The antibody Fv described here covered a mostly helical patch on the bacterial phosphocarrier protein HPr, where exposed hydrophobic side chains lay among basic and polar ones. All structures and binding effects came from a computer model, and none was measured.

Target sequence: MIKQEITVSNQYGIHARPAALIAKTAGKFVADVWLEKDGVTVNAKSILNVMTLAADHGEKIRIGAQGDGEKQAVDELVLLFDSGFNENSPQKEQK

Starting design: VH: EVQLVESGAEVKKPGSSVKVSCKASGYTFNEYMMHWVRQAPGQGLEWMGGIIIILDKTYYAQKFQGRVTITADESTSTAYMELSSLRSEDTAVYYCARPESEEVIGLGVWGQGTTVTVSS VL: QSALTQPASVSGSLGQSVTISCTGTSSDVENMLGISWYQQHPGKAPNLMIYETTRISGVSNRFSGSKSGNTASLTISGLQAEDEADYYCSSLKIDLIVVFGGGTKLTVL

Numbering runs sequentially along each chain rather than by an antibody scheme, and the binder's residues are marked heavy or light.

Next to the starting design, the variant with heavy Tyr32→Ile and heavy Tyr59→Thr was predicted to bind far worse. Heavy Tyr32, in CDR-H1, had only grazed target Leu48, while heavy Tyr59, in CDR-H2, had rested against target Gln94. The variant could not be placed reliably on HPr, so its contacts were unknown. Losing either aromatic ring might have been responsible, and neither mutation was kept.

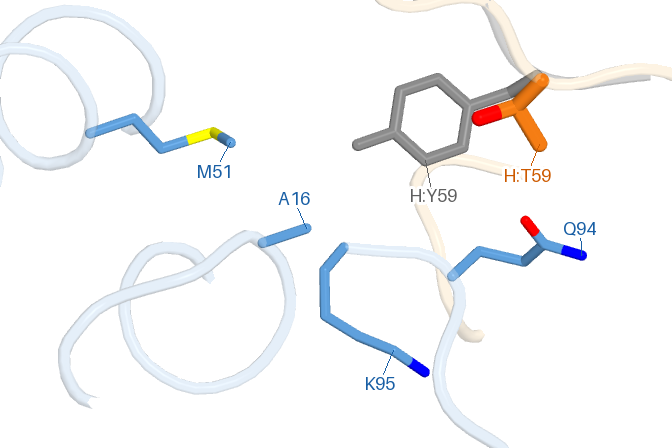
Heavy Tyr59→Thr is overlaid on the starting pose near target Ala16, Met51, Gln94 and Lys95, with the old side chain gray, the new one orange and target residues blue. Only one of the repeated predictions is pictured each time, with dashes for its possible hydrogen bonds; the text goes by what most predictions agree on, which may be fewer bonds.

For the binder carrying heavy Glu31→Lys and light Leu33→Ile, the computed association was favored over that of the starting design. Heavy position 31, in CDR-H1, brushed target Leu48 with either side chain. In CDR-L1, light Ile33 kept the leucine's contact with target Ala20 but lost that with Lys24. Elsewhere, heavy Glu102 in CDR-H3 gained a hydrogen bond to target Asn49, which may have contributed. Neither mutation could be credited alone, and both were carried forward.

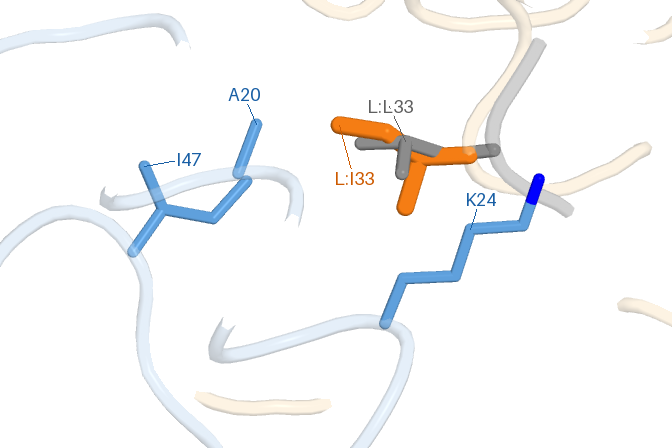
Light Leu33→Ile is shown with target Ala20, Lys24 and Ile47.

In the heavy Tyr32→Lys variant, modelled binding was about as strong as in the best design so far. Lysine, like tyrosine, scarcely reached target Leu48, and a new backbone hydrogen bond from light Glu30 to target Lys24 brought no clear benefit. The mutation was not kept. The ring seemed dispensable here, which cast suspicion on heavy Tyr59→Thr in the first variant.

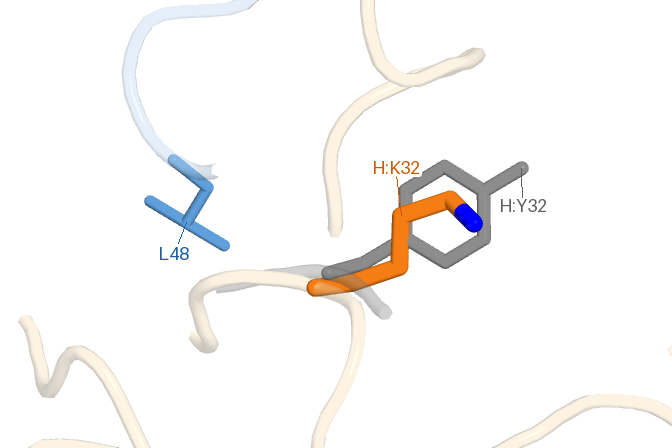
Heavy Tyr32→Lys is shown beside target Leu48.

With heavy Lys31→Leu and heavy Tyr59→Phe, the predicted hold on HPr was looser than in the best design so far. Heavy position 31 still only skimmed target Leu48. Heavy Tyr59 had been in marginal contact with target Ala16 and Met51, whereas phenylalanine packed against Ala16 and Gln94. This closer packing did not explain the decline, which might have reflected the missing hydroxyl or the missing charge. Both mutations were dropped.

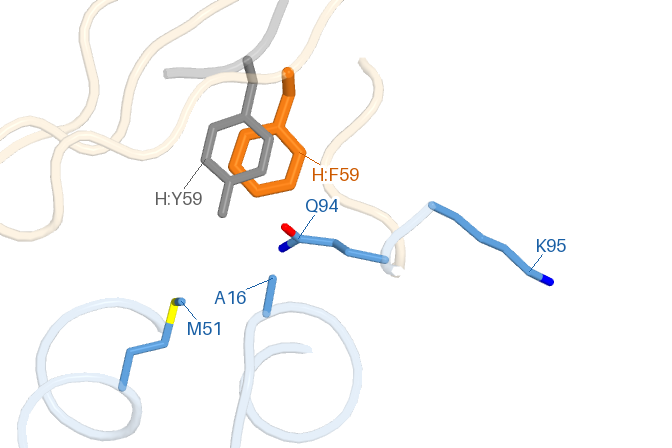
Heavy Tyr59→Phe is shown with target Ala16, Met51, Gln94 and Lys95.

Upon heavy Glu102→Gly, the complex was expected to form less readily, and the glutamate stayed. Its hydrogen bond to target Asn49 gave way to one from the glycine backbone to target Ser46, and heavy Val104 settled against target Ile47 and Leu48. However, heavy Glu103 lost its contacts with target Asn43 and Lys45, and light Met32 lost its backbone hydrogen bond to target Lys24. Glycine's flexibility probably let CDR-H3 rearrange at the expense of these contacts.

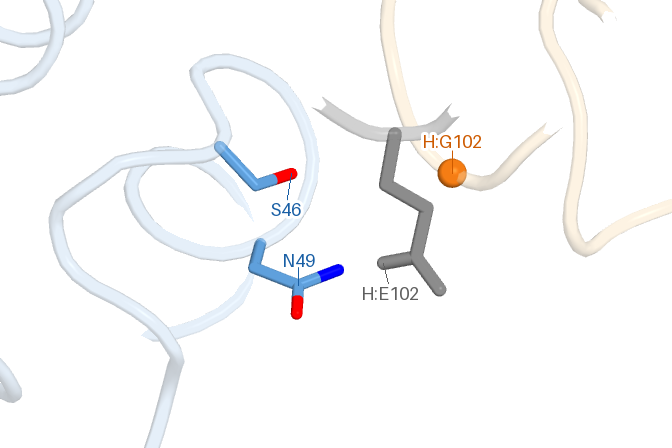
Heavy Glu102→Gly is shown with target Ser46 and Asn49.

Following heavy Glu103→Tyr, the binder was predicted to bind far more weakly than the best design so far. The tyrosine preserved this CDR-H3 position's hydrogen bond to target Asn43 and its packing against Lys45, and also leaned on Asn43. Next door, however, heavy Glu102 lost its bond to target Asn49. That loss, and the removal of a negative charge beside a target lysine, were plausible causes. The mutation was discarded.

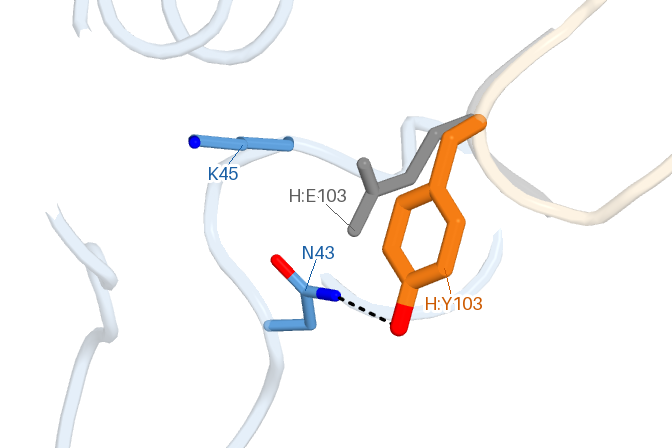
Heavy Glu103→Tyr is shown with target Asn43 and Lys45.

Next to the best design so far, the variant with heavy Leu55→Trp and light Ile94→His bound far worse in the model. Heavy Leu55 in CDR-H2 had lain against target Met51, and light Ile94 in CDR-L3 against target Arg17 and Ala20. No trustworthy arrangement of the new complex emerged. Tryptophan may have been too bulky, or histidine too polar, for sites that had held aliphatic side chains. Neither was kept.

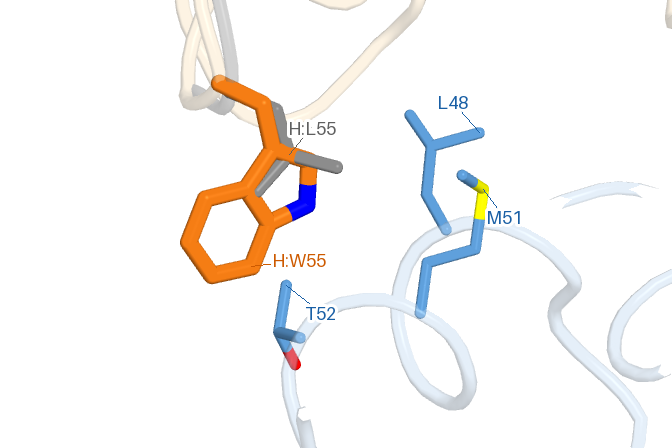
Heavy Leu55→Trp is overlaid on the earlier design's pose near target Leu48, Met51 and Thr52.

For the binder carrying heavy Lys57→Thr and light Ile33→Leu, the computed association was disfavored relative to the best design so far. Heavy Lys57 in CDR-H2 had just reached target Lys95, while threonine made no lasting contact. Light Leu33 touched target Lys24 as well as Ala20, and heavy Glu102 gained a hydrogen bond to target Ser46. These contacts offered no clear reason for the decline, and the pair was set aside.

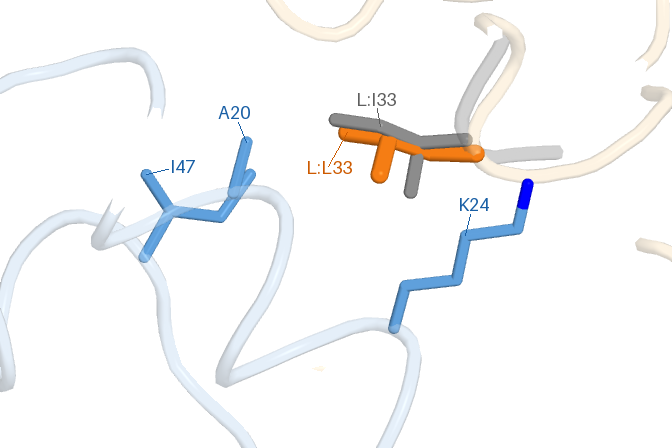
Light Ile33→Leu is shown with target Ala20, Lys24 and Ile47.

In the heavy Lys57→Tyr variant, predicted binding was weaker than in the best design so far. The faint contact with target Lys95 disappeared, although the backbone of light Glu30 bonded to target Lys24. Both variants lacking heavy Lys57 had now fared worse, so the lysine, which was retained, may have helped through its charge or its effect on loop shape.

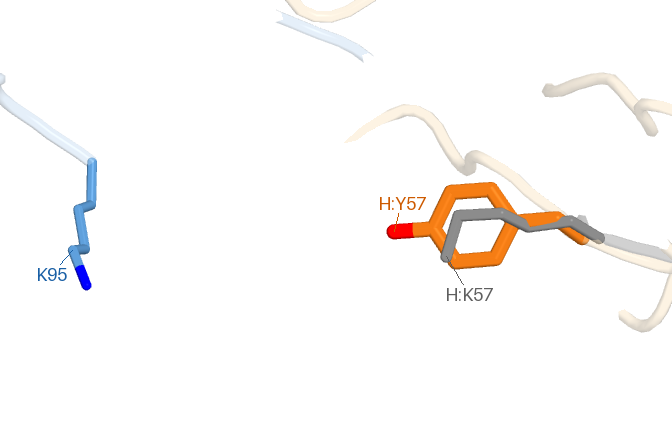
Heavy Lys57→Tyr is shown beside target Lys95.

With heavy Ile105→Tyr, the modelled hold on HPr became tighter, making this the best design so far. Isoleucine at this CDR-H3 position had made no consistent contact. Tyrosine packed against target Ile47 and hydrogen-bonded to the backbone of target Lys45 and Ile47, while light Glu30 gained its backbone bond to target Lys24. The longer side chain apparently bridged a gap, offering a ring to the hydrophobic surface and a hydroxyl to the exposed main chain.

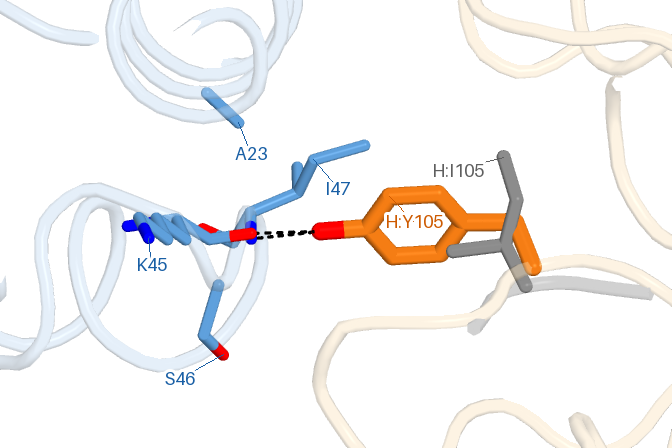
Heavy Ile105→Tyr is shown with target Ala23, Lys45, Ser46 and Ile47.

Upon heavy Glu103→Asp, the complex was predicted to form about as readily as before, and the mutation was not adopted. Aspartate maintained the hydrogen bond to target Asn43 and the packing against Lys45, and heavy Glu102 added a backbone bond to target Ser46. Set beside the tyrosine result, this suggested that an acidic group mattered more here than exact length.

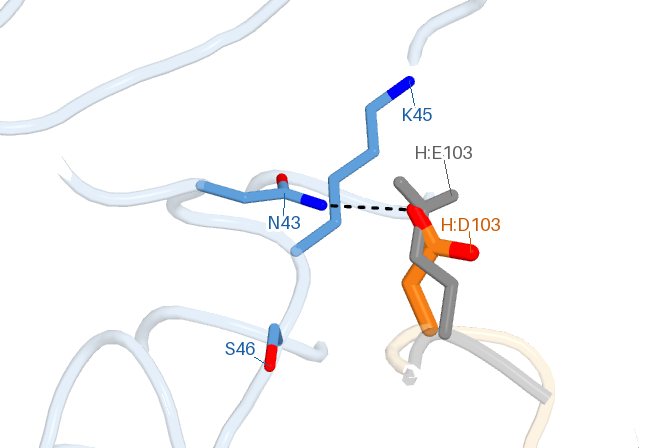
Heavy Glu103→Asp is shown with target Asn43, Lys45 and Ser46.

Following heavy Tyr59→His and light Asp95→Glu, the binder was expected to bind more weakly than the best design so far. Heavy Tyr59 had by then been packing against target Ala16 and hydrogen-bonding to Glu93, whereas histidine merely brushed Ala16 and Lys95. Light position 95, in CDR-L3, made no stable contact with either acid in place. Losing the tyrosine was thus the likelier cause, though it was not isolated. Neither mutation was kept.

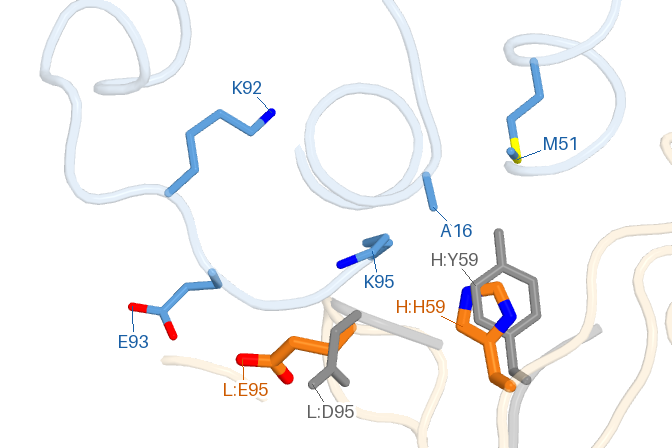
Heavy Tyr59→His and light Asp95→Glu are shown with target Ala16, Met51, Lys92, Glu93 and Lys95.

Next to the best design so far, the variant with heavy Tyr32→Glu and light Ile33→Val was computed to bind about equally well. Heavy position 32 remained at the fringe of target Leu48, consistent with its accepting either charge. Light Val33 kept the contact with target Ala20 and added one with Ile47, so a smaller aliphatic residue seemed adequate. The pair was not carried forward.

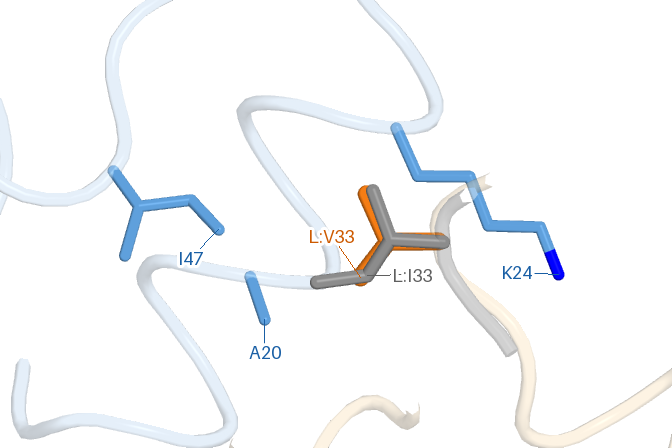
Light Ile33→Val is shown with target Ala20, Lys24 and Ile47.

For the binder carrying light Ile33→Leu and light Ile94→Val, the predicted association was favored over that of the best design so far, and both mutations were kept. Light position 33 shifted from target Ala20 to Lys24 and Ile47. Light Val94 covered target Arg17, Ala20 and Leu21 as isoleucine had, and light Val29 gained a backbone hydrogen bond to target Lys24. The two loops may have fitted the helix better together, but neither mutation's share could be separated.

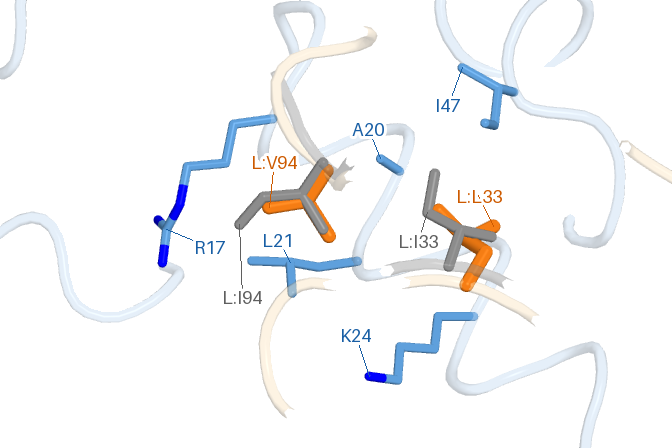
Light Ile94→Val and light Ile33→Leu are shown with target Arg17, Ala20, Leu21, Lys24 and Ile47.

In the variant with heavy Thr58→Glu and light Val94→Glu, modelled binding was far weaker than in the best design so far. Heavy position 58, in CDR-H2, had no persistent contact before or after. Light Glu94 formed a salt bridge with target Arg17 and still met Leu21, but left Ala20. Light Leu33 traded target Ile47 for Ala20, and light Val29 lost its bond to target Lys24. The salt bridge perhaps could not repay the cost of stripping water from a carboxylate on a hydrophobic patch, although the heavy mutation may also have contributed. Both were dropped.

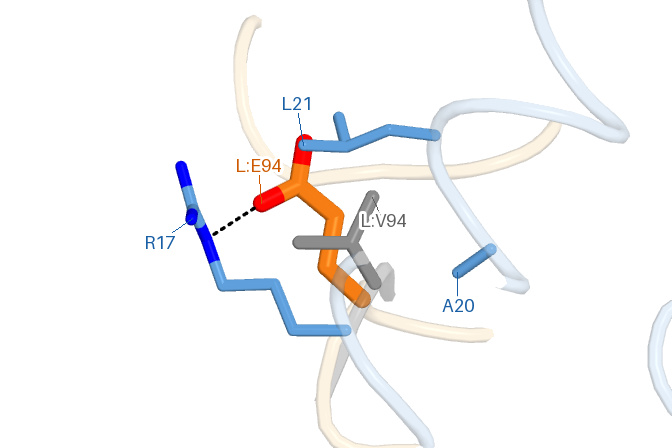
Light Val94→Glu is shown with target Arg17, Ala20 and Leu21.

The best design overall carried heavy Glu31→Lys, heavy Ile105→Tyr and light Ile94→Val, with light position 33 back at leucine. It was predicted to bind far better than the start, through a confidently modelled interface.

Final design: VH: EVQLVESGAEVKKPGSSVKVSCKASGYTFNKYMMHWVRQAPGQGLEWMGGIIIILDKTYYAQKFQGRVTITADESTSTAYMELSSLRSEDTAVYYCARPESEEVYGLGVWGQGTTVTVSS VL: QSALTQPASVSGSLGQSVTISCTGTSSDVENMLGISWYQQHPGKAPNLMIYETTRISGVSNRFSGSKSGNTASLTISGLQAEDEADYYCSSLKVDLIVVFGGGTKLTVL

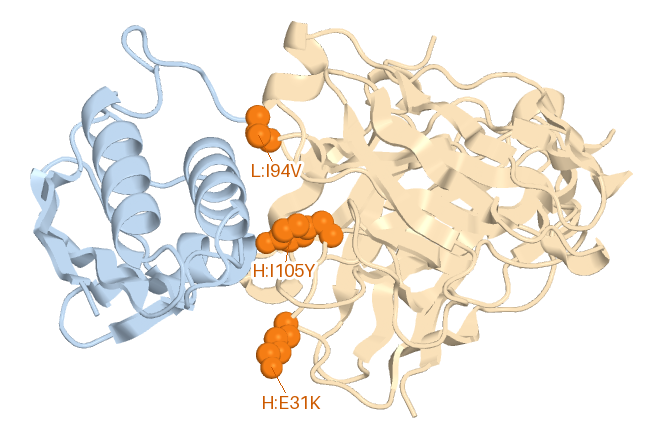
The whole final complex is shown with HPr pale blue, the binder pale orange and the side chains that differ from the start as orange spheres.

Taken together, the predictions favored modest aliphatic side chains against HPr's helices: light Leu33 on target Lys24 and Ile47, light Val94 on target Arg17, Ala20 and Leu21, and heavy Leu55 on target Met51. Heavy Ile52 and light Leu96, never varied, extended this hydrophobic cover, while the CDR-L1 backbone hydrogen-bonded to target Lys24. In CDR-H3, the predictions favored heavy Glu102 facing target Asn49, either acid at heavy position 103 beside target Asn43 and Lys45, and heavy Tyr105 reaching the target backbone. They also favored keeping heavy Lys57 and Tyr59, whereas heavy position 32 tolerated charged residues. They disfavored glycine at heavy 102, tyrosine at heavy 103 and, less certainly because the mutations came in pairs, a bulky ring at heavy 55 or a polar or charged side chain at light 94.